# Edits to an antibody Fv against a DjlA N-terminal domain-containing protein

The target was a co-chaperone DjlA N-terminal domain-containing protein from Bacteroidota.

Target sequence: MQTKQTAHPLDKLLDTQQKKLAFFQNLILVAAADGRLDKDEGDFLVQIGQRLGLSYDDVRPIADNLSVLSFVVAADGLQRTLELQTLVQMMLQDGQIDPREYGLCLEYANRVGYNKQILDDMVTQLAGGAPDAGRNPPTVS

Starting Fv, numbered sequentially along each chain: VH: QVQLLQSGAELVRPGSSVKISCKASGYDFTNSYMHWVKQRPGQGLEWIGQIFLLRGDTHYNGNFRDKATLTADKSSSTAYMHLSSLTSEDSAVYFCARRTLLFWAFYYWGQGTLVTVSA VL: DIQMTQSPASLSVSVGETVTITCRASENIGNDLIWYQQKQGKSPQLLVYAATNLIDGVPSRFSGSGSGTQYSLKINSLQSEDFGSYYCQHYYEKPWTFGAGTKLEIK

In silico complex, binder last:
């Protein structure tokens, strides 16, 4: 699709509180799979919540009730892609890739039916399609 | 509604010990951290330590390593702090406080338990 | 351990004034800064998390700012219910430590 006037598709697809909370719920479930949350992962999720316009009270019930919540894959493939794109954009925002944030993105991608190749392609694309020669996709070590 | 209800005030002698309880309701007790905070008059707040209620593992402020022991009883949704070898420096209000898993701030606080160590 | 230096220790101010309370960390703590309010004889109450984010229900006259080692809590147009003590806390690494507090009193 080649539309110059495409509004930010994320704004359109995550235009309700319910969609934002569902996306955020999935992120917490991935990050806290063992009932704990690494501080750097938690800080990343707080930033994502802020990007989504979620308040403390919006998120608190999710964090308080993880044991009875389930991961729910969005039925719309475009929505799944835009959700992952949001994660990758947030990971890339300071110009460096944190391995723990990358690990979260990868686990999320796998849970929604993607794979590492798709994630890495997205990372390369969103890292700016920079014109400078020698740009390489980040390597997680 | 989340509530943290602490046991009542204690008046004790030096060298003794005390066990303070913090009963939680209104949330999943085990999937969270319980923290304890000391407040002496005019001295501000001091973090004592934490317990992860699901597994029972603890982390202490080094200043309290030999003073405080944190435990929990999942079946009664109650966290405990045992203070040993009490001195006048241990006279304070002690709070339990809970943070949500995601946010590293104490949103929920108990009402405080006054411990007075009378010389 | 990271030290939190809070100032002033006390303020005597009138309703309607604007006040600023500061907190300095002995090391860079990024955004890992919290503000609490404590009324006489009550438990602390969370006001701000991650240096700048207000808890729901906290009046918009409160704001948190700062990063690195220098942080402020500002109260615009002070109201009678704002008097009490204020504490900053870091959570950058354990042990978590608090500032010594600022007592805000009616003039």
């Amino acid at each position: 699709m080649q539309t110059k006037q495409t509004a930010h598709p994320l704004d359109k697809l995550l235009d309700t509180q319910q969609k934002k909370l569902a996306f955020f719920q999935n992120l917490i479930l991935v990050a806290a799979a063992d009932g704990r949350l690494d501080k750097d992962e938690g800080d990343f999720l707080v930033q994502i919540g802020q990007r989504l316009g979620l308040s403390y009270d919006d998120v608190r019930p999710i964090a308080d009730n993880l044991s009875v919540l389930s991961f729910v894959v969005a039925a719309d493939g475009l929505q799944r892609t835009l959700e992952l794109q949001t994660l990758v954009q947030m990971m890339l925002q300071d110009g460096q890739i944190d391995p723990r944030e990358y690990g979260l993105c990868l686990e999320y991608a796998n849970r929604v039916g993607y794979n590492k190749q798709i994630l890495d392609d997205m990372v390369t694309q969103l890292a700016g399609g920079a014109p400078d020669a020698g740009r390489n996709p980040p390597t997680v070590s | 509604q989340v509530q943290l209800l602490q046991s009542g005030a204690e008046l004790v002698r030096p060298g003794s010990s005390v066990k303070i309880s913090c009963k939680a309701s209104g949330y999943d007790f085990t999937n969270s951290y319980m923290h304890w905070v000391k407040q002496r008059p005019g001295q501000g707040l001091e973090w004592i330590g934490q317990i992860f209620l699901l597994r029972g593992d603890t982390h202490y402020n080094g200043n309290f390593r030999d003073k405080a022991t944190l435990t929990a009883d999942k079946s009664s949704s109650t966290a405990y702090m045992h203070l040993s070898s009490l001195t006048s420096e241990d006279s304070a209000v002690y709070f339990c406080a809970r943070r949500t898993l995601l946010f590293w701030a104490f949103y929920y606080w108990g009402q405080g338990t006054l411990v007075t160590v009378s010389a | 351990d990271i030290q939190m230096t809070q100032s002033p220790a006390s303020l005597s101010v009138s309703v309607g004034e604007t006040v600023t309370i500061t907190c300095r960390a002995s090391e860079n703590i990024g955004n890992d800064l919290i503000w609490y309010q404590q009324k006489q004889g009550k438990s602390p109450q969370l006001l701000v998390y991650a240096a700048t984010n207000l808890i729901d229900g906290v009046p918009s006259r409160f704001s948190g700012s700062g990063s690195g080692t220098q942080y402020s809590l500002k109260i615009n147009s002070l109201q009678s219910e704002d008097f009490g003590s204020y504490y900053c806390q870091h959570y950058y690494e354990k042990p978590w430590t608090f500032g010594a507090g600022t007592k805000l009193e009616i003039k």

All structures and effects on binding were computational predictions, and none was measured.

## 1. Heavy-chain D28→K

Heavy-chain D28, in CDR-H1, formed a hydrogen bond with target S67. D28→K was predicted to be harmless, and the starting Fv remained the reference, the best design so far. The lysine only grazed S67, so neither the original bond nor the negative charge appeared to matter much.

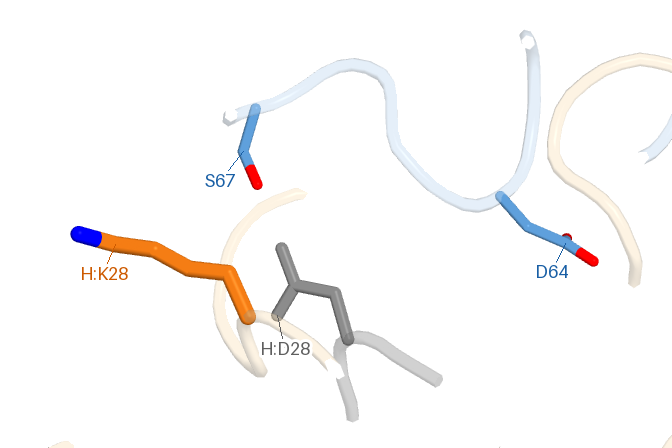
Heavy-chain D28→K beside target D64 and S67, with the old side chain in gray, the new one in orange and target residues in blue. In every panel, a dashed line is a polar contact in that particular model; some don't hold up in repeat predictions, and the text doesn't count them.

## 2. Heavy-chain L102→T

In CDR-H3, heavy-chain L102 rested against target F24, L37, G42, L45 and V46. The L102→T design was expected to be a far weaker binder than the reference and was set aside. It could not be placed on the target with confidence. Threonine was probably too short and polar to fit this hydrophobic patch as leucine did.

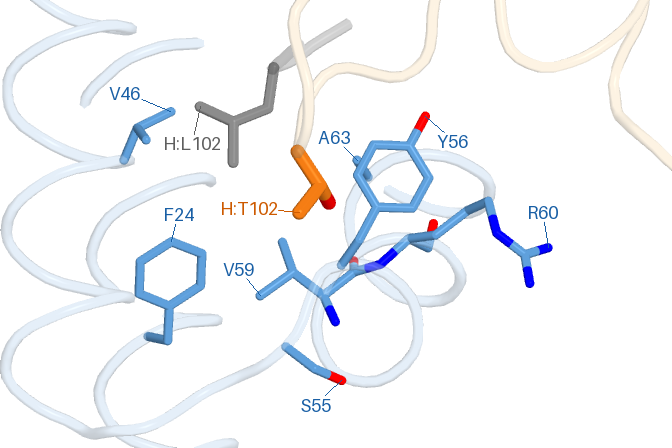
Heavy-chain L102→T, laid onto the earlier design's pose, with target F24, V46, Y56, V59 and A63.

## 3. Heavy-chain T100→D

Heavy-chain T100, also in CDR-H3, lay against target R60. The predicted effect of T100→D was negative, and the reference was kept. No reliable pose emerged, leaving the cause uncertain. Although aspartate can pair with arginine, the cost of burying a charge near target D64 may have outweighed any attraction to R60.

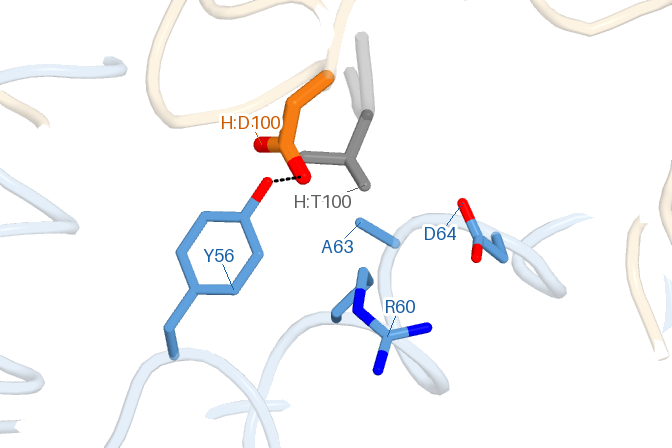
Heavy-chain T100→D with target Y56, R60, A63 and D64.

## 4. Heavy-chain T100→V

T100→V exchanged the hydroxyl of the same heavy-chain threonine, next to target R60, for a methyl group. By the score, the design was level with the reference, which stayed in place. Valine touched both Y56 and R60 of the target, suggesting that a small, uncharged side chain sufficed and the hydroxyl was dispensable.

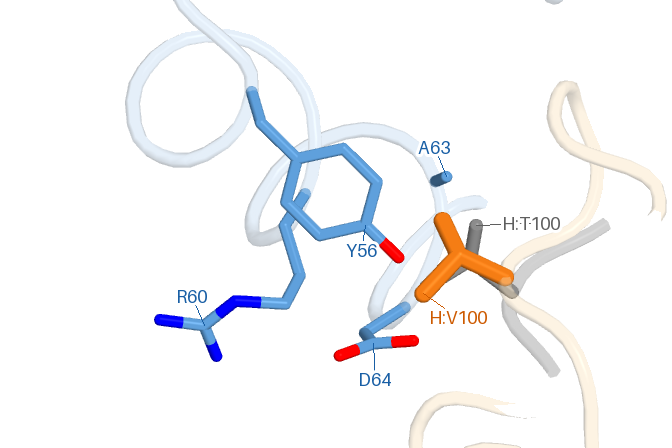
Heavy-chain T100→V near target Y56, R60, A63 and D64.

## 5. Heavy-chain R55→Y

Heavy-chain R55, in CDR-H2, hydrogen-bonded to the backbone of target D34 and sat close to the positive charge of target R36. R55→Y was predicted to be helpful, and this design became the reference. Tyrosine preserved the backbone bond and settled against R36. The gain probably came from replacing repulsion between two arginines with an aromatic surface that suited the remaining one.

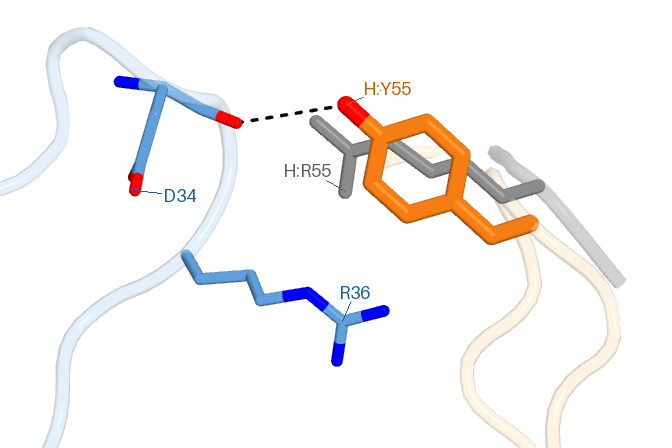
Heavy-chain R55→Y with target D34 and R36.

## 6. Heavy-chain F52→L

The ring of heavy-chain F52, in CDR-H2, contacted target G35 and R36. F52→L had an essentially neutral predicted effect and was not carried forward. Leucine retained only the R36 contact, while heavy-chain Y55 gained packing against target D34. A smaller hydrophobic side chain seemed adequate here.

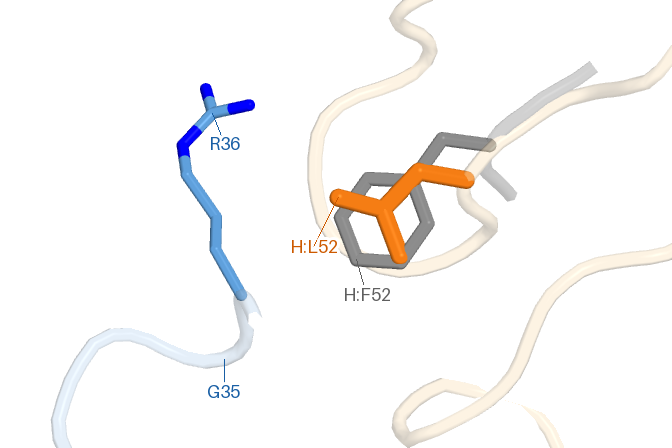
Heavy-chain F52→L beside target G35 and R36.

## 7. Heavy-chain D28→T/N31→D/L101→Q/Y107→D

The heavy-chain edits D28→T/N31→D/L101→Q/Y107→D spanned two loops. In CDR-H1, D28 had bonded to target S67, and N31 had only brushed target G35. In CDR-H3, L101 had touched target L37, and Y107 had lain against target Y56 and R60. The combination was superior by the score, and all four edits entered the reference.

Heavy-chain T28 made a backbone-to-backbone hydrogen bond with target D64 and also bonded to N65. Heavy-chain D31 nestled against target L66 and S67, bonding to both backbones and to the serine side chain. Heavy-chain Q101 bonded to the backbones of target G35 and L37 and touched R36 and L37, while heavy-chain D107 kept contact with target Y56 and added a hydrogen bond to it.

Elsewhere, heavy-chain Y27 and L54 reached target D64 and G35, respectively. However, heavy-chain Y108 lost its bonds to target R60 and D64, and heavy-chain R98 came near the like charge of R60. The new bonds to the target's backbone plausibly outweighed these costs, but no single edit could be credited.

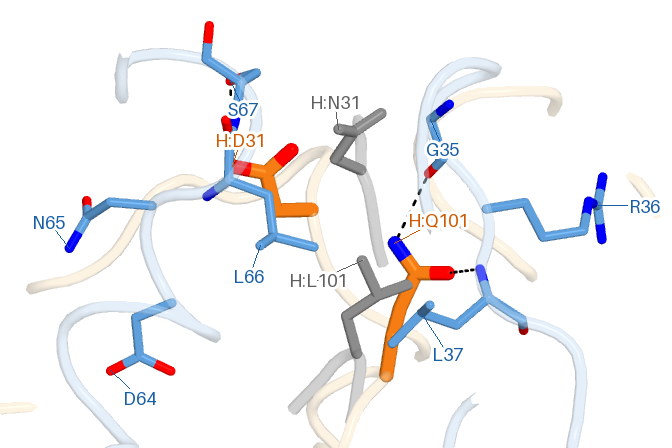
Heavy-chain N31→D/L101→Q with target G35 to L37 and D64 to S67.

## 8. Heavy-chain L102→W

In the reference, the contacts of heavy-chain L102 included target F24, L45 and V46. L102→W was predicted to be harmful and was not retained. Tryptophan spread across target F24, I28, V46, Y56, V59 and A63, but heavy-chain F103 lost its hold on V46 and V59, and heavy-chain T28 lost a bond to target N65. The bulky ring probably displaced its neighbor. Together with design 2, this suggested that the patch required the proper size as well as hydrophobicity.

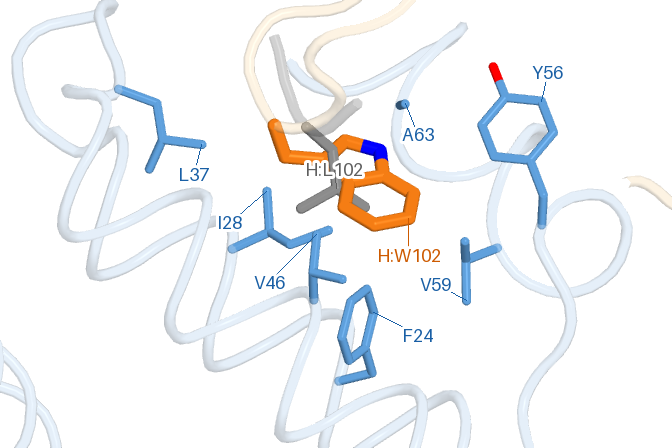
Heavy-chain L102→W among target F24, I28, L37, V46, Y56, V59 and A63.

## 9. Light-chain D56→A

Light-chain D56, in CDR-L2, bonded to target S55 and to the backbone of target D57, which it touched despite their shared charge. With D56→A, the Fv was expected to bind about as strongly as before, and the reference was unchanged. Alanine scarcely reached target D57. Relief of repulsion may have balanced the lost bonds, or the site may simply have contributed little.

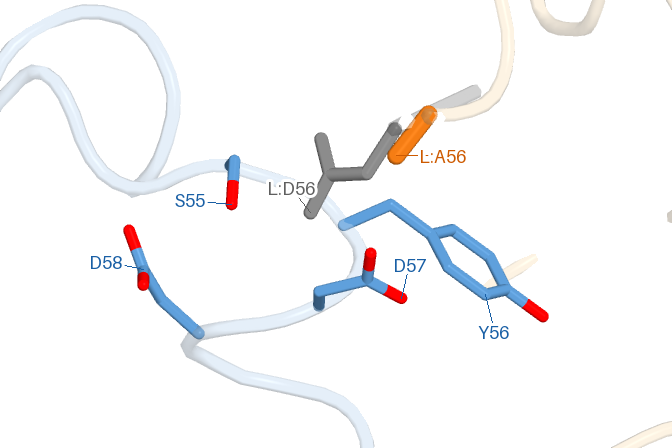
Light-chain D56→A with target S55, Y56, D57 and D58.

## 10. Heavy-chain A105→F

Heavy-chain A105, in CDR-H3, had no consistent contact with the target. The A105→F design was expected to be a stronger binder and replaced the reference. Phenylalanine met target Y56, and heavy-chain T28 gained a backbone hydrogen bond to target N65. Light-chain Y49 lost contact with Y56, as did heavy-chain L54 with target G35. The new ring probably gave the target tyrosine a better partner than the light-chain framework had offered.

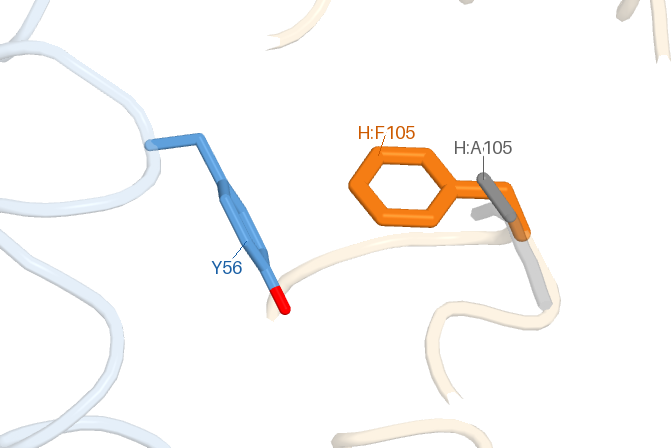
Heavy-chain A105→F beside target Y56.

## 11. Heavy-chain R98→Y

At the base of CDR-H3, heavy-chain R98 formed a salt bridge with target D64. The predicted effect of R98→Y was strongly negative, so arginine was kept. Tyrosine still hydrogen-bonded to D64, but heavy-chain Y27 lost contact with that residue, and heavy-chain T28 lost its backbone bonds to target D64 and N65. A new bond from heavy-chain T100 to D64 and contact between heavy-chain L102 and target V59 did not compensate. The charge pair likely anchored this region and helped hold it against CDR-H1.

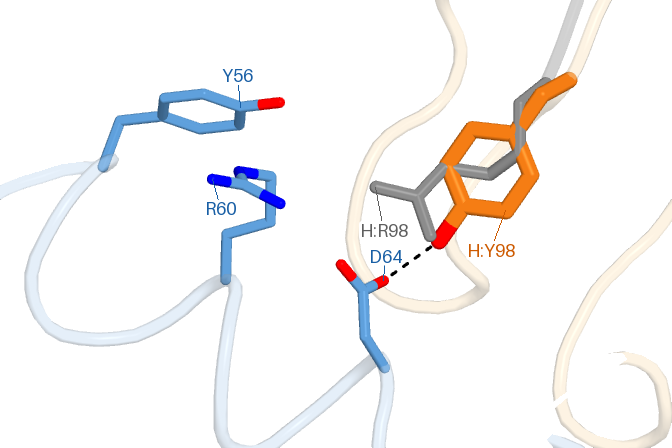
Heavy-chain R98→Y with target Y56, R60 and D64.

## 12. Heavy-chain Y33→F

Heavy-chain Y33, in CDR-H1, made a hydrogen bond to target R36. Removing its hydroxyl through Y33→F was predicted to be harmless, although the edit was not adopted. Phenylalanine made no persistent target contact. The bond was perhaps redundant, since heavy-chain F52, Y55 and D57 also engaged R36.

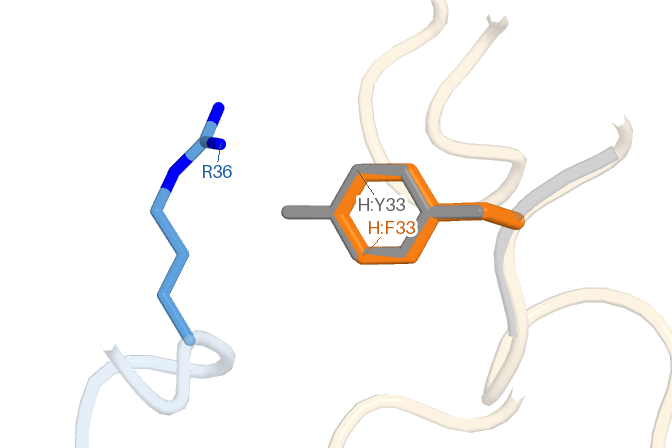
Heavy-chain Y33→F near target R36.

## 13. Heavy-chain T28→S/R98→P/F103→W and light-chain D56→S

This design combined heavy-chain T28→S/R98→P/F103→W with light-chain D56→S. Among the heavy-chain residues, T28 had bonded to target D64 and N65, R98 had paired with target D64, and F103 in CDR-H3 had covered target V46, Y56 and V59. Light-chain D56 had bonded to target S55 and D57. By the score, the design was far inferior, and none of its edits was kept.

Heavy-chain S28 retained the backbone bond with target D64 but bonded to S67 in place of N65. Heavy-chain P98 made no stable contact, heavy-chain W103 extended its packing to target R60, and light-chain S56 bonded to target D57. Contacts disappeared between heavy-chain D31 and target N65, heavy-chain T100 and target A63, and light-chain N53 and target Q50. Given design 11, the missing salt bridge was a likely cause, and proline may also have distorted the loop, but the individual effects were not separated.

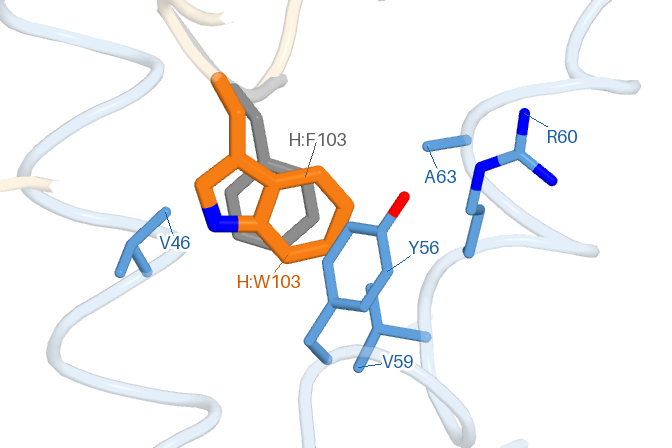
Heavy-chain F103→W with target V46, Y56, V59, R60 and A63.

## 14. Light-chain D56→P

D56→P replaced the light-chain aspartate that bonded to target S55 and the backbone of target D57. The predicted effect was negligible, and the reference stood. Proline lay against target Y56 and D57, and heavy-chain L54 regained contact with target G35. Like the alanine design, this suggested that the aspartate offered little net benefit beside another acid.

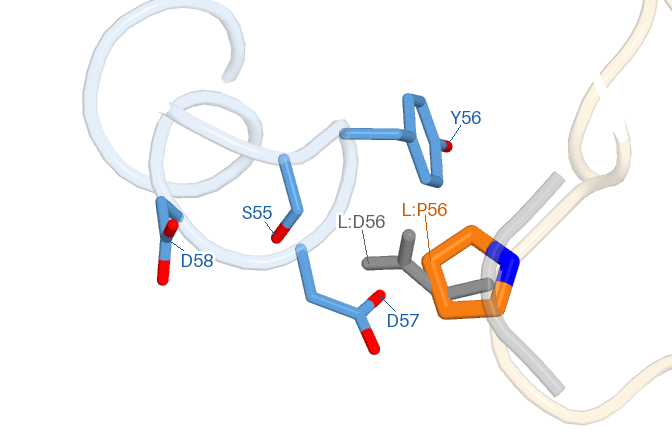
Light-chain D56→P beside target S55, Y56, D57 and D58.

## 15. Heavy-chain T100→F

In the reference, heavy-chain T100 now touched target A63. T100→F was predicted to be very harmful and was discarded. Phenylalanine still contacted A63, but heavy-chain T28 lost its bonds to target N65 and exchanged its backbone-to-backbone bond with D64 for a different bond to that backbone. Heavy-chain L54 again reached target G35. Because valine had been tolerated earlier, the ring was probably too large and shifted the target away from CDR-H1.

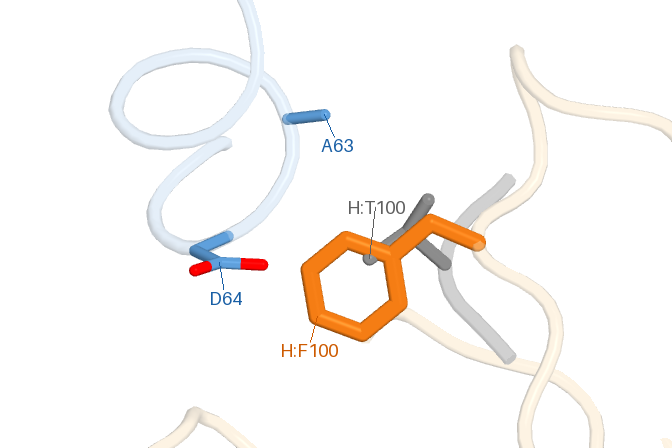
Heavy-chain T100→F with target A63 and D64.

## Final design and the target's preferences

Design 10 was the best overall, carrying heavy-chain D28→T/N31→D/R55→Y/L101→Q/A105→F/Y107→D and an unchanged light chain. It was expected to be a far stronger binder than the starting Fv, and its interface was predicted with confidence.

Final sequence: VH: QVQLLQSGAELVRPGSSVKISCKASGYTFTDSYMHWVKQRPGQGLEWIGQIFLLYGDTHYNGNFRDKATLTADKSSSTAYMHLSSLTSEDSAVYFCARRTQLFWFFDYWGQGTLVTVSA VL: DIQMTQSPASLSVSVGETVTITCRASENIGNDLIWYQQKQGKSPQLLVYAATNLIDGVPSRFSGSGSGTQYSLKINSLQSEDFGSYYCQHYYEKPWTFGAGTKLEIK

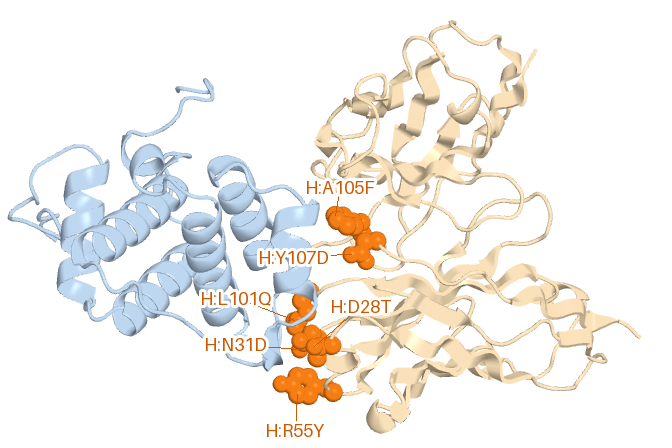
The final complex, with the target in pale blue, the Fv in pale orange and side chains that differ from the start as orange spheres.

The predictions favored an interface carried by heavy-chain CDR-H3: arginine at 98 to pair with target D64, a small, uncharged residue at 100, and a medium-sized hydrophobic leucine at 102 against target F24, L37, L45 and V46. They also favored aromatic rings at heavy-chain 55, against target R36, and at heavy-chain 105, where phenylalanine joined F103 on target Y56. Polar heavy-chain T28, D31, Q101 and D107 were favored as a group, largely bonding to the backbone in and beside the target's loops.

Heavy-chain 33 and 52 tolerated conservative edits, and light-chain 56 accepted alanine or proline despite losing hydrogen bonds. The predictions argued against a positive charge beside target R36, loss of the salt bridge to target D64, an acidic or bulky residue at heavy-chain 100, and either a small polar residue or an oversized ring at heavy-chain 102.